# Tuning a minibinder against a firefly lipocalin-family protein, step by step

The target is a lipocalin/cytosolic fatty-acid binding domain-containing protein from the firefly Photinus pyralis. Its binding site combines strands, short helices and loops, and the binder is a helical miniprotein of 94 residues.

Target sequence: MVQITGKYKLQKCENASEFTNAIGVPAHADKLSDPGLEVNVTLDGKVYTFDYGFTRFRVMLDQEWIEPLIACPVKLKNTAKLDGNTLTVSTTADDGRYGTRVYDFTQKGFVQTLTVMNVTAKRHFARVN

Starting binder: GLSKKEILIYLLKEAIKNAEDKEIFDIILKEIKKILKKEKLDKELVSNVAYFVFRIKDTADLSNPNLKEVLKIYWEKAKKSGYAKALISQIFMQ

Predicted structure:
């Protein structure tokens, strides 16, 4: 079992422009691939926290959680599964849209595969510590 | 000079930088509100507002009445223009 907790830095992103354009947020392309992005991953019980500094994303294993959006009434239903060194977060919006975030961890870092509907991007993070 | 759209995008970026300074943030939001009321949404504006929301959701005072009004104006315009479905994309940046 690879140690998932620790600090990581974004190295590269594949398909950022096509992905962000296809999902309607082309202004996000350079932010999705920002090489300055760092994340600190911690674990408390069954909750992984991905801390980007300005925001935190909490991943709750073995349960469903609802994430409200502050700009609109759409609600997001999230579930997460850890299978070996692969963390999968599945998200369903109440307007029928679906996506996943898959984090494949190794001793050197992780590859995040982002999928929304039929469009995919990958982000490669390297372990800093 | 700068178009109203360009000014709006600039103000959104400045609001992100100042999200933790309640007085400065509120001043910027008032200007955003004035311009946003008059602007037609396009894909670029939708993207920039979605990014703004993503960046301030954990740092700003979400009870700020000007923020609530800006988000309400944005949502009403997004519904009318067909951009409502873009609003969830920011979570996939995490």
């Amino acid at each position: 079992m690879v140690q998932i907790t620790g600090k990581y830095k974004l190295q590269k992103c594949e398909n950022a422009s096509e992905f962000t354009n296809a999902i309607g947020v082309p202004a996000h392309a350079d932010k999705l691939s920002d090489p300055g992005l760092e994340v600190n991953v911690t674990l408390d019980g069954k909750v992984y926290t991905f801390d980007y500094g300005f925001t935190r994303f909490r991943v709750m294993l073995d349960q469903e959680w609802i994430e409200p959006l502050i700009a609109c009434p759409v609600k997001l239903k999230n579930t997460a599964k850890l299978d070996g060194n692969t963390l999968t977060v599945s998200t369903t919006a109440d307007d029928g849209r679906y996506g996943t975030r898959v984090y494949d961890f190794t001793q050197k870092g992780f590859v995040q595969t982002l999928t929304v509907m039929n469009v995919t991007a990958k982000r490669h993070f390297a372990r800093v510590n | 000079g700068l178009s109203k759209k360009e000014i709006l995008i600039y103000l959104l970026k400045e609001a992100i930088k100042n999200a933790e300074d309640k007085e400065i943030f509120d001043i910027i939001l008032k200007e955003i509100k004035k311009i946003l009321k008059k602007e037609k949404l396009d894909k670029e504006l939708v993207s920039n507002v979605a990014y703004f929301v993503f960046r301030i959701k954990d740092t700003a005072d979400l009870s700020n009445p000007n923020l609530k009004e800006v988000l309400k104006i944005y949502w009403e315009k997004a519904k009318k223009s067909g951009y409502a479905k873009a609003l969830i994309s920011q979570i996939f940046m995490q």

All structures here, and all verdicts on whether binding rises, falls or holds, come from computation rather than measurement. Each step modifies the current lead, initially the starting binder.

## Step 1: K43→L, Y51→R, L71→A, K85→H

Predicted binding is weaker, so the starting binder stays. In binder helix 3, position 51 leaves target H28 and K31 for target F54, and position 43 shifts from target P26 to A27. Binder A71 meets target A71 instead of I70, while H85 loses the backbone hydrogen bond to target R97. No single loss can be blamed.

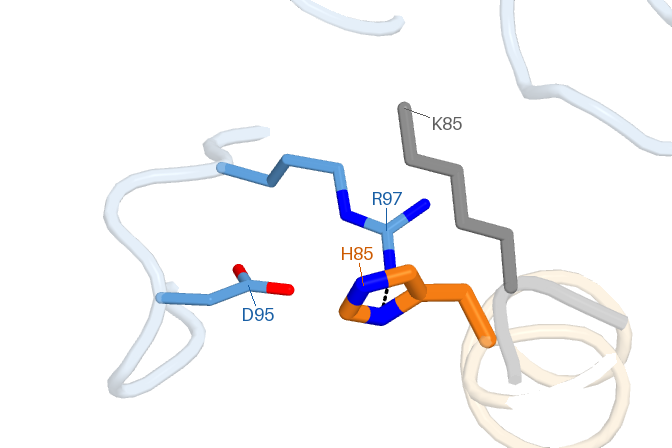
K85→H near target D95 and R97, with the old binder overlaid on the new pose; old side chains are gray, new ones orange and target residues blue. Throughout, dashed lines are the polar contacts of just the one model drawn; some don't hold up in repeat predictions, and the text doesn't count them.

## Step 2: F54→H, R55→I

This variant is much less likely to bind, by the model, and is dropped. Both original helix 3 residues rest against target F54. Shrinking them may strip cover from that ring, but there is no reliable pose to check.

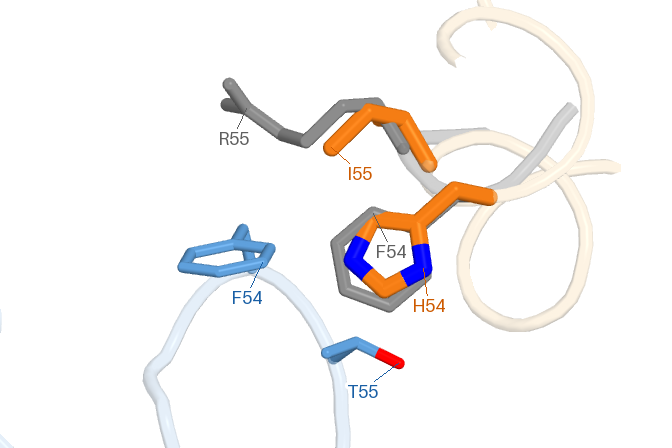
F54→H and R55→I with target F54 and T55.

## Step 3: N48→K, V53→W, L62→K, F92→R

Predicted affinity is far lower, and the lead stands. Binder V53 and L62 originally cover target I70, F92 lies against target G99, R101 and V116, and N48 only grazes target A27. The model cannot place the variant with confidence; added bulk and charge at nonpolar contacts are plausible causes.

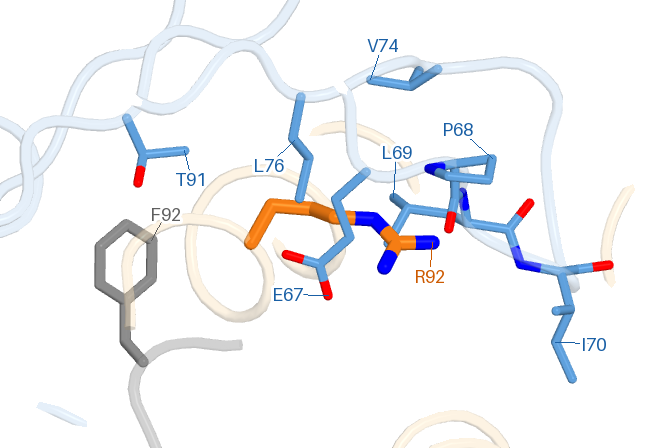
F92→R overlaid on the earlier pose, near target E67, L69, L76 and T91.

## Step 4: V46→A, I91→V

Predicted binding is stronger, making this the current lead. Binder position 46 gives up a marginal contact with target G24. In helix 5, V91 keeps isoleucine's contacts with target E67, L76 and R101. Binder K43 gains hydrogen bonds to target N21, so the trimming may allow a better fit, though neither substitution is isolated.

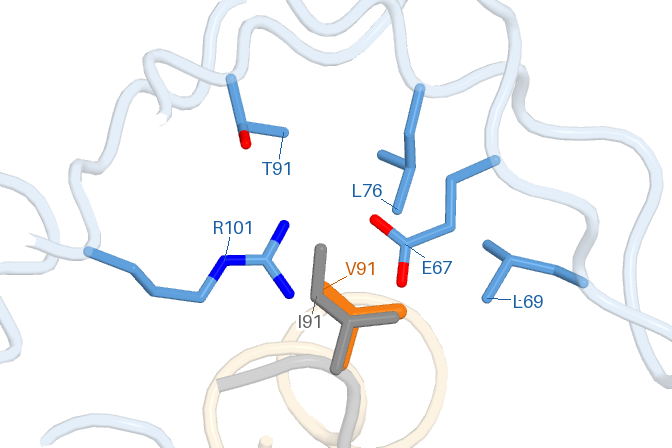
I91→V among target E67, L76 and R101.

## Step 5: A86→G, Q90→E

The pair is expected to give a stronger binder and is carried forward. Position 86 in helix 5 remains peripheral. Binder Q90 only brushed target L69, whereas E90 lies against L69 and I70 and hydrogen-bonds to the backbone of target I70 and A71. A carboxylate suits exposed loop amides, which may explain the pair's gain.

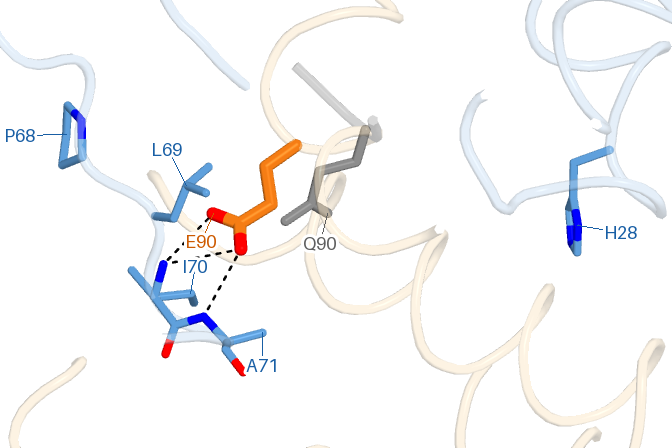
Q90→E beside target L69, I70 and A71.

## Step 6: G86→T

Predicted affinity is lower, so glycine stays. Binder G86 skims target I23, G24 and R97, while threonine finds no lasting partner. Binder S47 also loses hydrogen bonds to target V25 and H28. Perhaps the branched side chain disturbs how the binder sits.

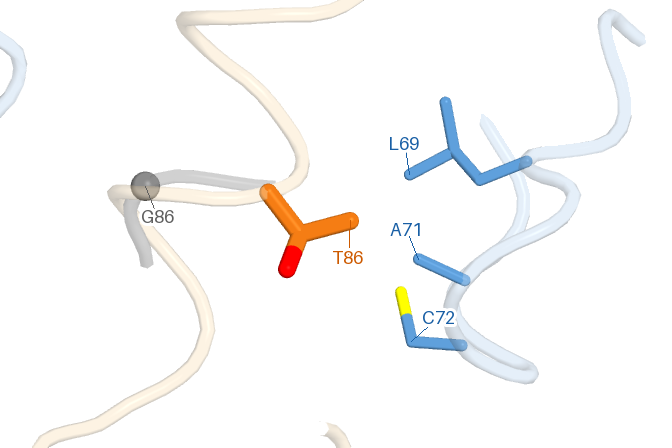
G86→T with target L69, A71 and C72, the old binder overlaid on the new pose.

## Step 7: N48→H

The model rates this design more likely to bind, and it becomes the current lead. Asparagine in helix 3 simply rests against target H28; histidine keeps that contact and adds a hydrogen bond. A ring that can both pack and hydrogen-bond appears to suit this spot.

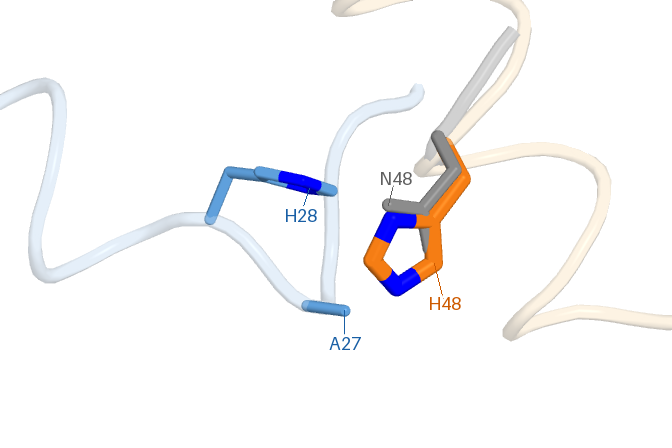
N48→H beside target A27 and H28.

## Step 8: K43→R, R55→K, K85→D, F92→L

Predicted binding is much weaker, and the set is discarded. Binder R43 loses the hydrogen bond to target N21, D85 loses the backbone bond to target R97, and K55 still touches target F54. L92 retains target T91 and V116 but loses F19, I23, G99 and R101. An underfilled pocket is one likely contributor.

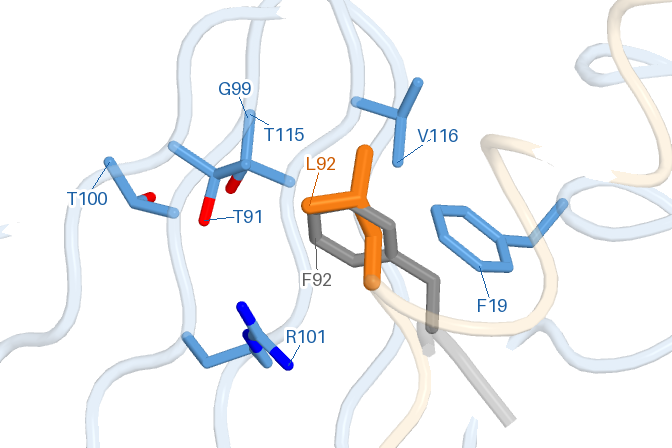
F92→L among target F19, T91, G99, R101 and V116.

## Step 9: F54→Y, L87→Y

This is expected to be a far weaker binder, so the lead holds. Binder F54 had met target F54 and T55, and L87 in helix 5 had met target C72. Both substitutions add size and a hydroxyl, but without a trustworthy pose the cause is unclear.

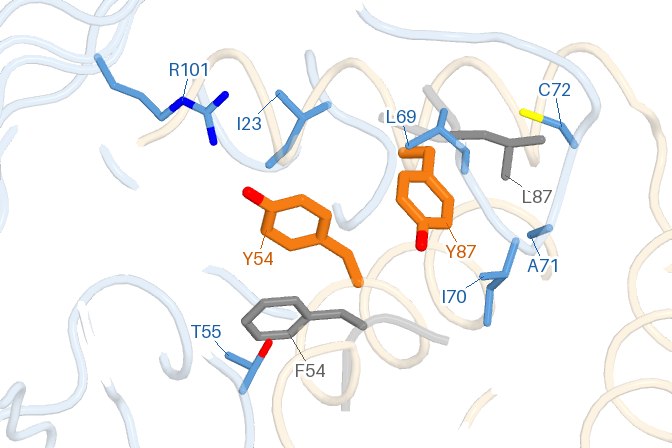
L87→Y and F54→Y overlaid on the earlier pose, with target T55, L69, I70 and C72.

## Step 10: R55→Y

Predicted affinity falls sharply, and arginine stays. Tyrosine still contacts target F54, but earlier in helix 3, the side chains of binder S47 and H48 lose their hydrogen bonds to target H28. The rigid ring may shift the helix; the local contact alone does not explain the drop.

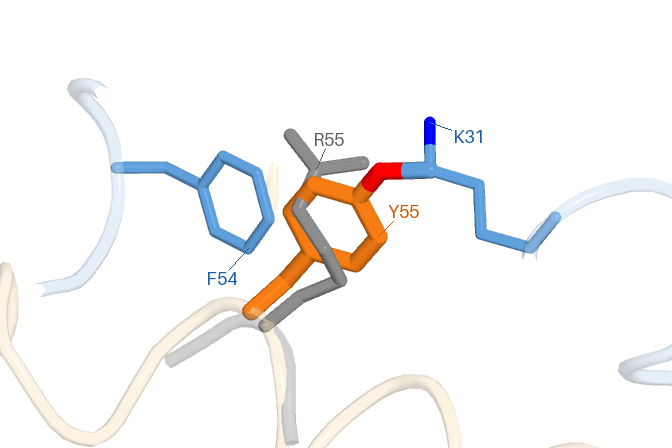
R55→Y near target K31 and F54.

## Step 11: F54→Y

Predicted binding is essentially unchanged, and the current lead is kept. Binder Y54 meets target F54 and T55 just as phenylalanine does. The hydroxyl is tolerated, which points to L87→Y, or the combination, as the problem in step 9.

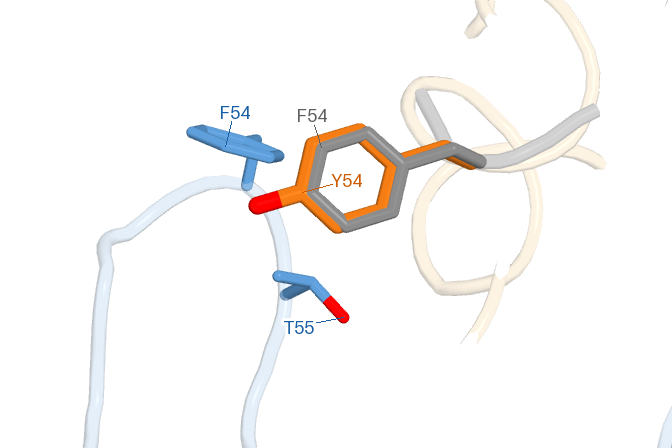
F54→Y against target F54 and T55.

## Step 12: V53→E, K85→Q

By the model, binding is much less likely, so neither is kept. Binder V53 covers target I70 and A71; glutamate hydrogen-bonds to the I70 backbone but loses A71. Binder Q85 loses the backbone bond to target R97. The new hydrogen bond may be poor payment for putting charge on a nonpolar patch.

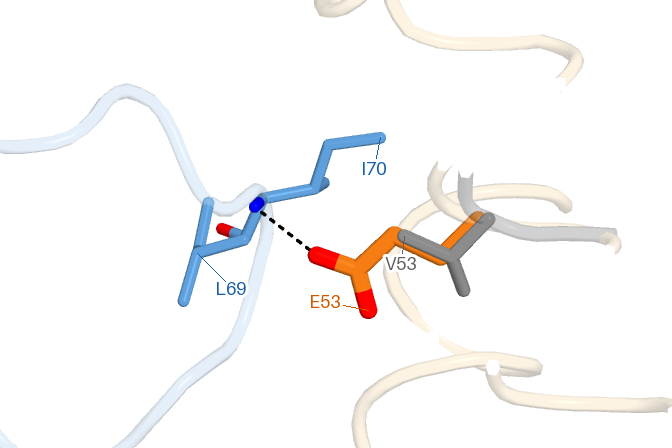
V53→E near target L69 and I70, the old binder overlaid on the new pose.

## Step 13: V53→A

Predicted binding is far weaker, and valine remains. Alanine reaches target I70 but not A71, and binder K43 and S47 lose contacts around target N21, V25 and P26. Together with the tryptophan and glutamate variants, this suggests position 53 needs a nonpolar side chain of about valine's size.

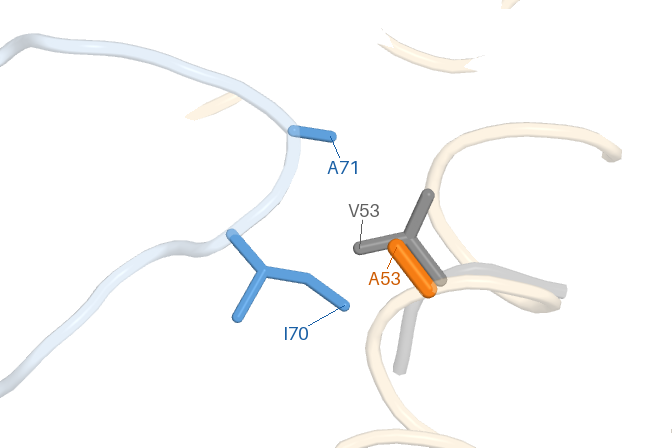
V53→A beside target I70 and A71.

## Step 14: Y51→F, R55→K, D58→S, F92→V

Predicted affinity is much lower, leaving the lead in place. The substitutions alter the binder's contacts with target H28, K31 and F54, remove the loop carboxylate that bonds to target T55 and R56, and shrink the side chain at 92. No dependable pose emerges to separate these effects.

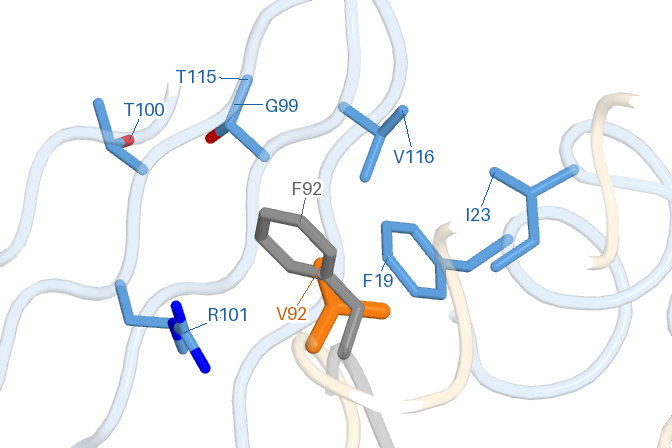
F92→V with target F19, I23, R101 and V116.

## Step 15: F54→Y, L87→Y, I88→L, Q94→N

This is expected to be a stronger binder and takes over as the current lead. Binder Y87 extends beyond target C72 to L69, V74 and L76, and hydrogen-bonds to target D95 and R97. L88 keeps target I23 but releases R97 and V116, while Y54 retains its partners. Terminal N94 loses hydrogen bonds to target T55 and R123 and gains a backbone bond to target Y103.

The same two tyrosines fared badly in step 9, so I88→L, Q94→N or both seem to let Y87 fit.

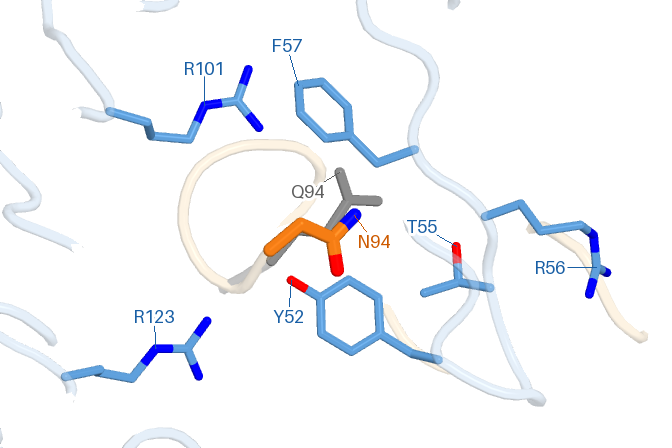
Q94→N among target Y52, T55, F57 and R123.

## Step 16: L88→A, F92→L

Predicted binding is much weaker, and both are rejected. Binder A88 loses target I23, and L92 keeps only target R101 of the broad pocket that phenylalanine fills. Lost nonpolar packing is the likely reason.

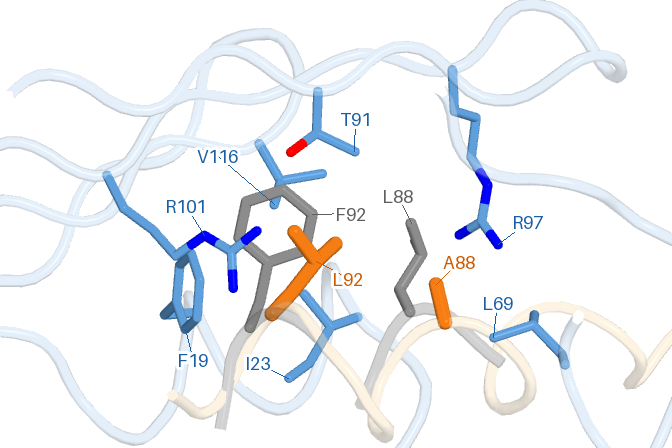
F92→L and L88→A near target F19, I23, R101 and V116.

## What this target wants

The best design comes from step 15, with far stronger predicted binding than the start and a confidently modelled interface.

Final binder: GLSKKEILIYLLKEAIKNAEDKEIFDIILKEIKKILKKEKLDKELASHVAYFVYRIKDTADLSNPNLKEVLKIYWEKAKKSGYAKGYLSEVFMN

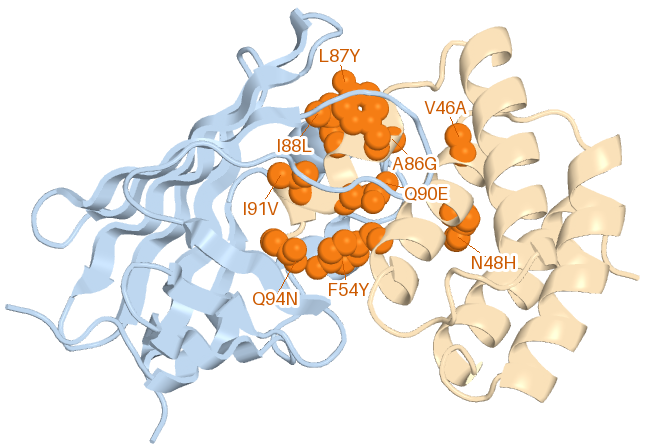
The final complex, with the target pale blue, the binder pale orange and side chains that differ from the start as orange spheres.

The predictions favor a large aromatic at binder position 92, against target F19, I23, R101 and V116. Every replacement fared badly, though always alongside other substitutions. Nearby, they favor E90 for the target's I70 backbone, small G86 and V91, and Y87 when accompanied by L88 and N94.

In binder helix 3, they favor valine at 53 against target I70 and A71, histidine at 48 for target H28, and phenylalanine or tyrosine at 54, with R55, against target F54.

They argue against shrinking or charging positions 53 and 92, threonine at 86, tyrosine at 55, and introducing Y87 without its accompanying changes.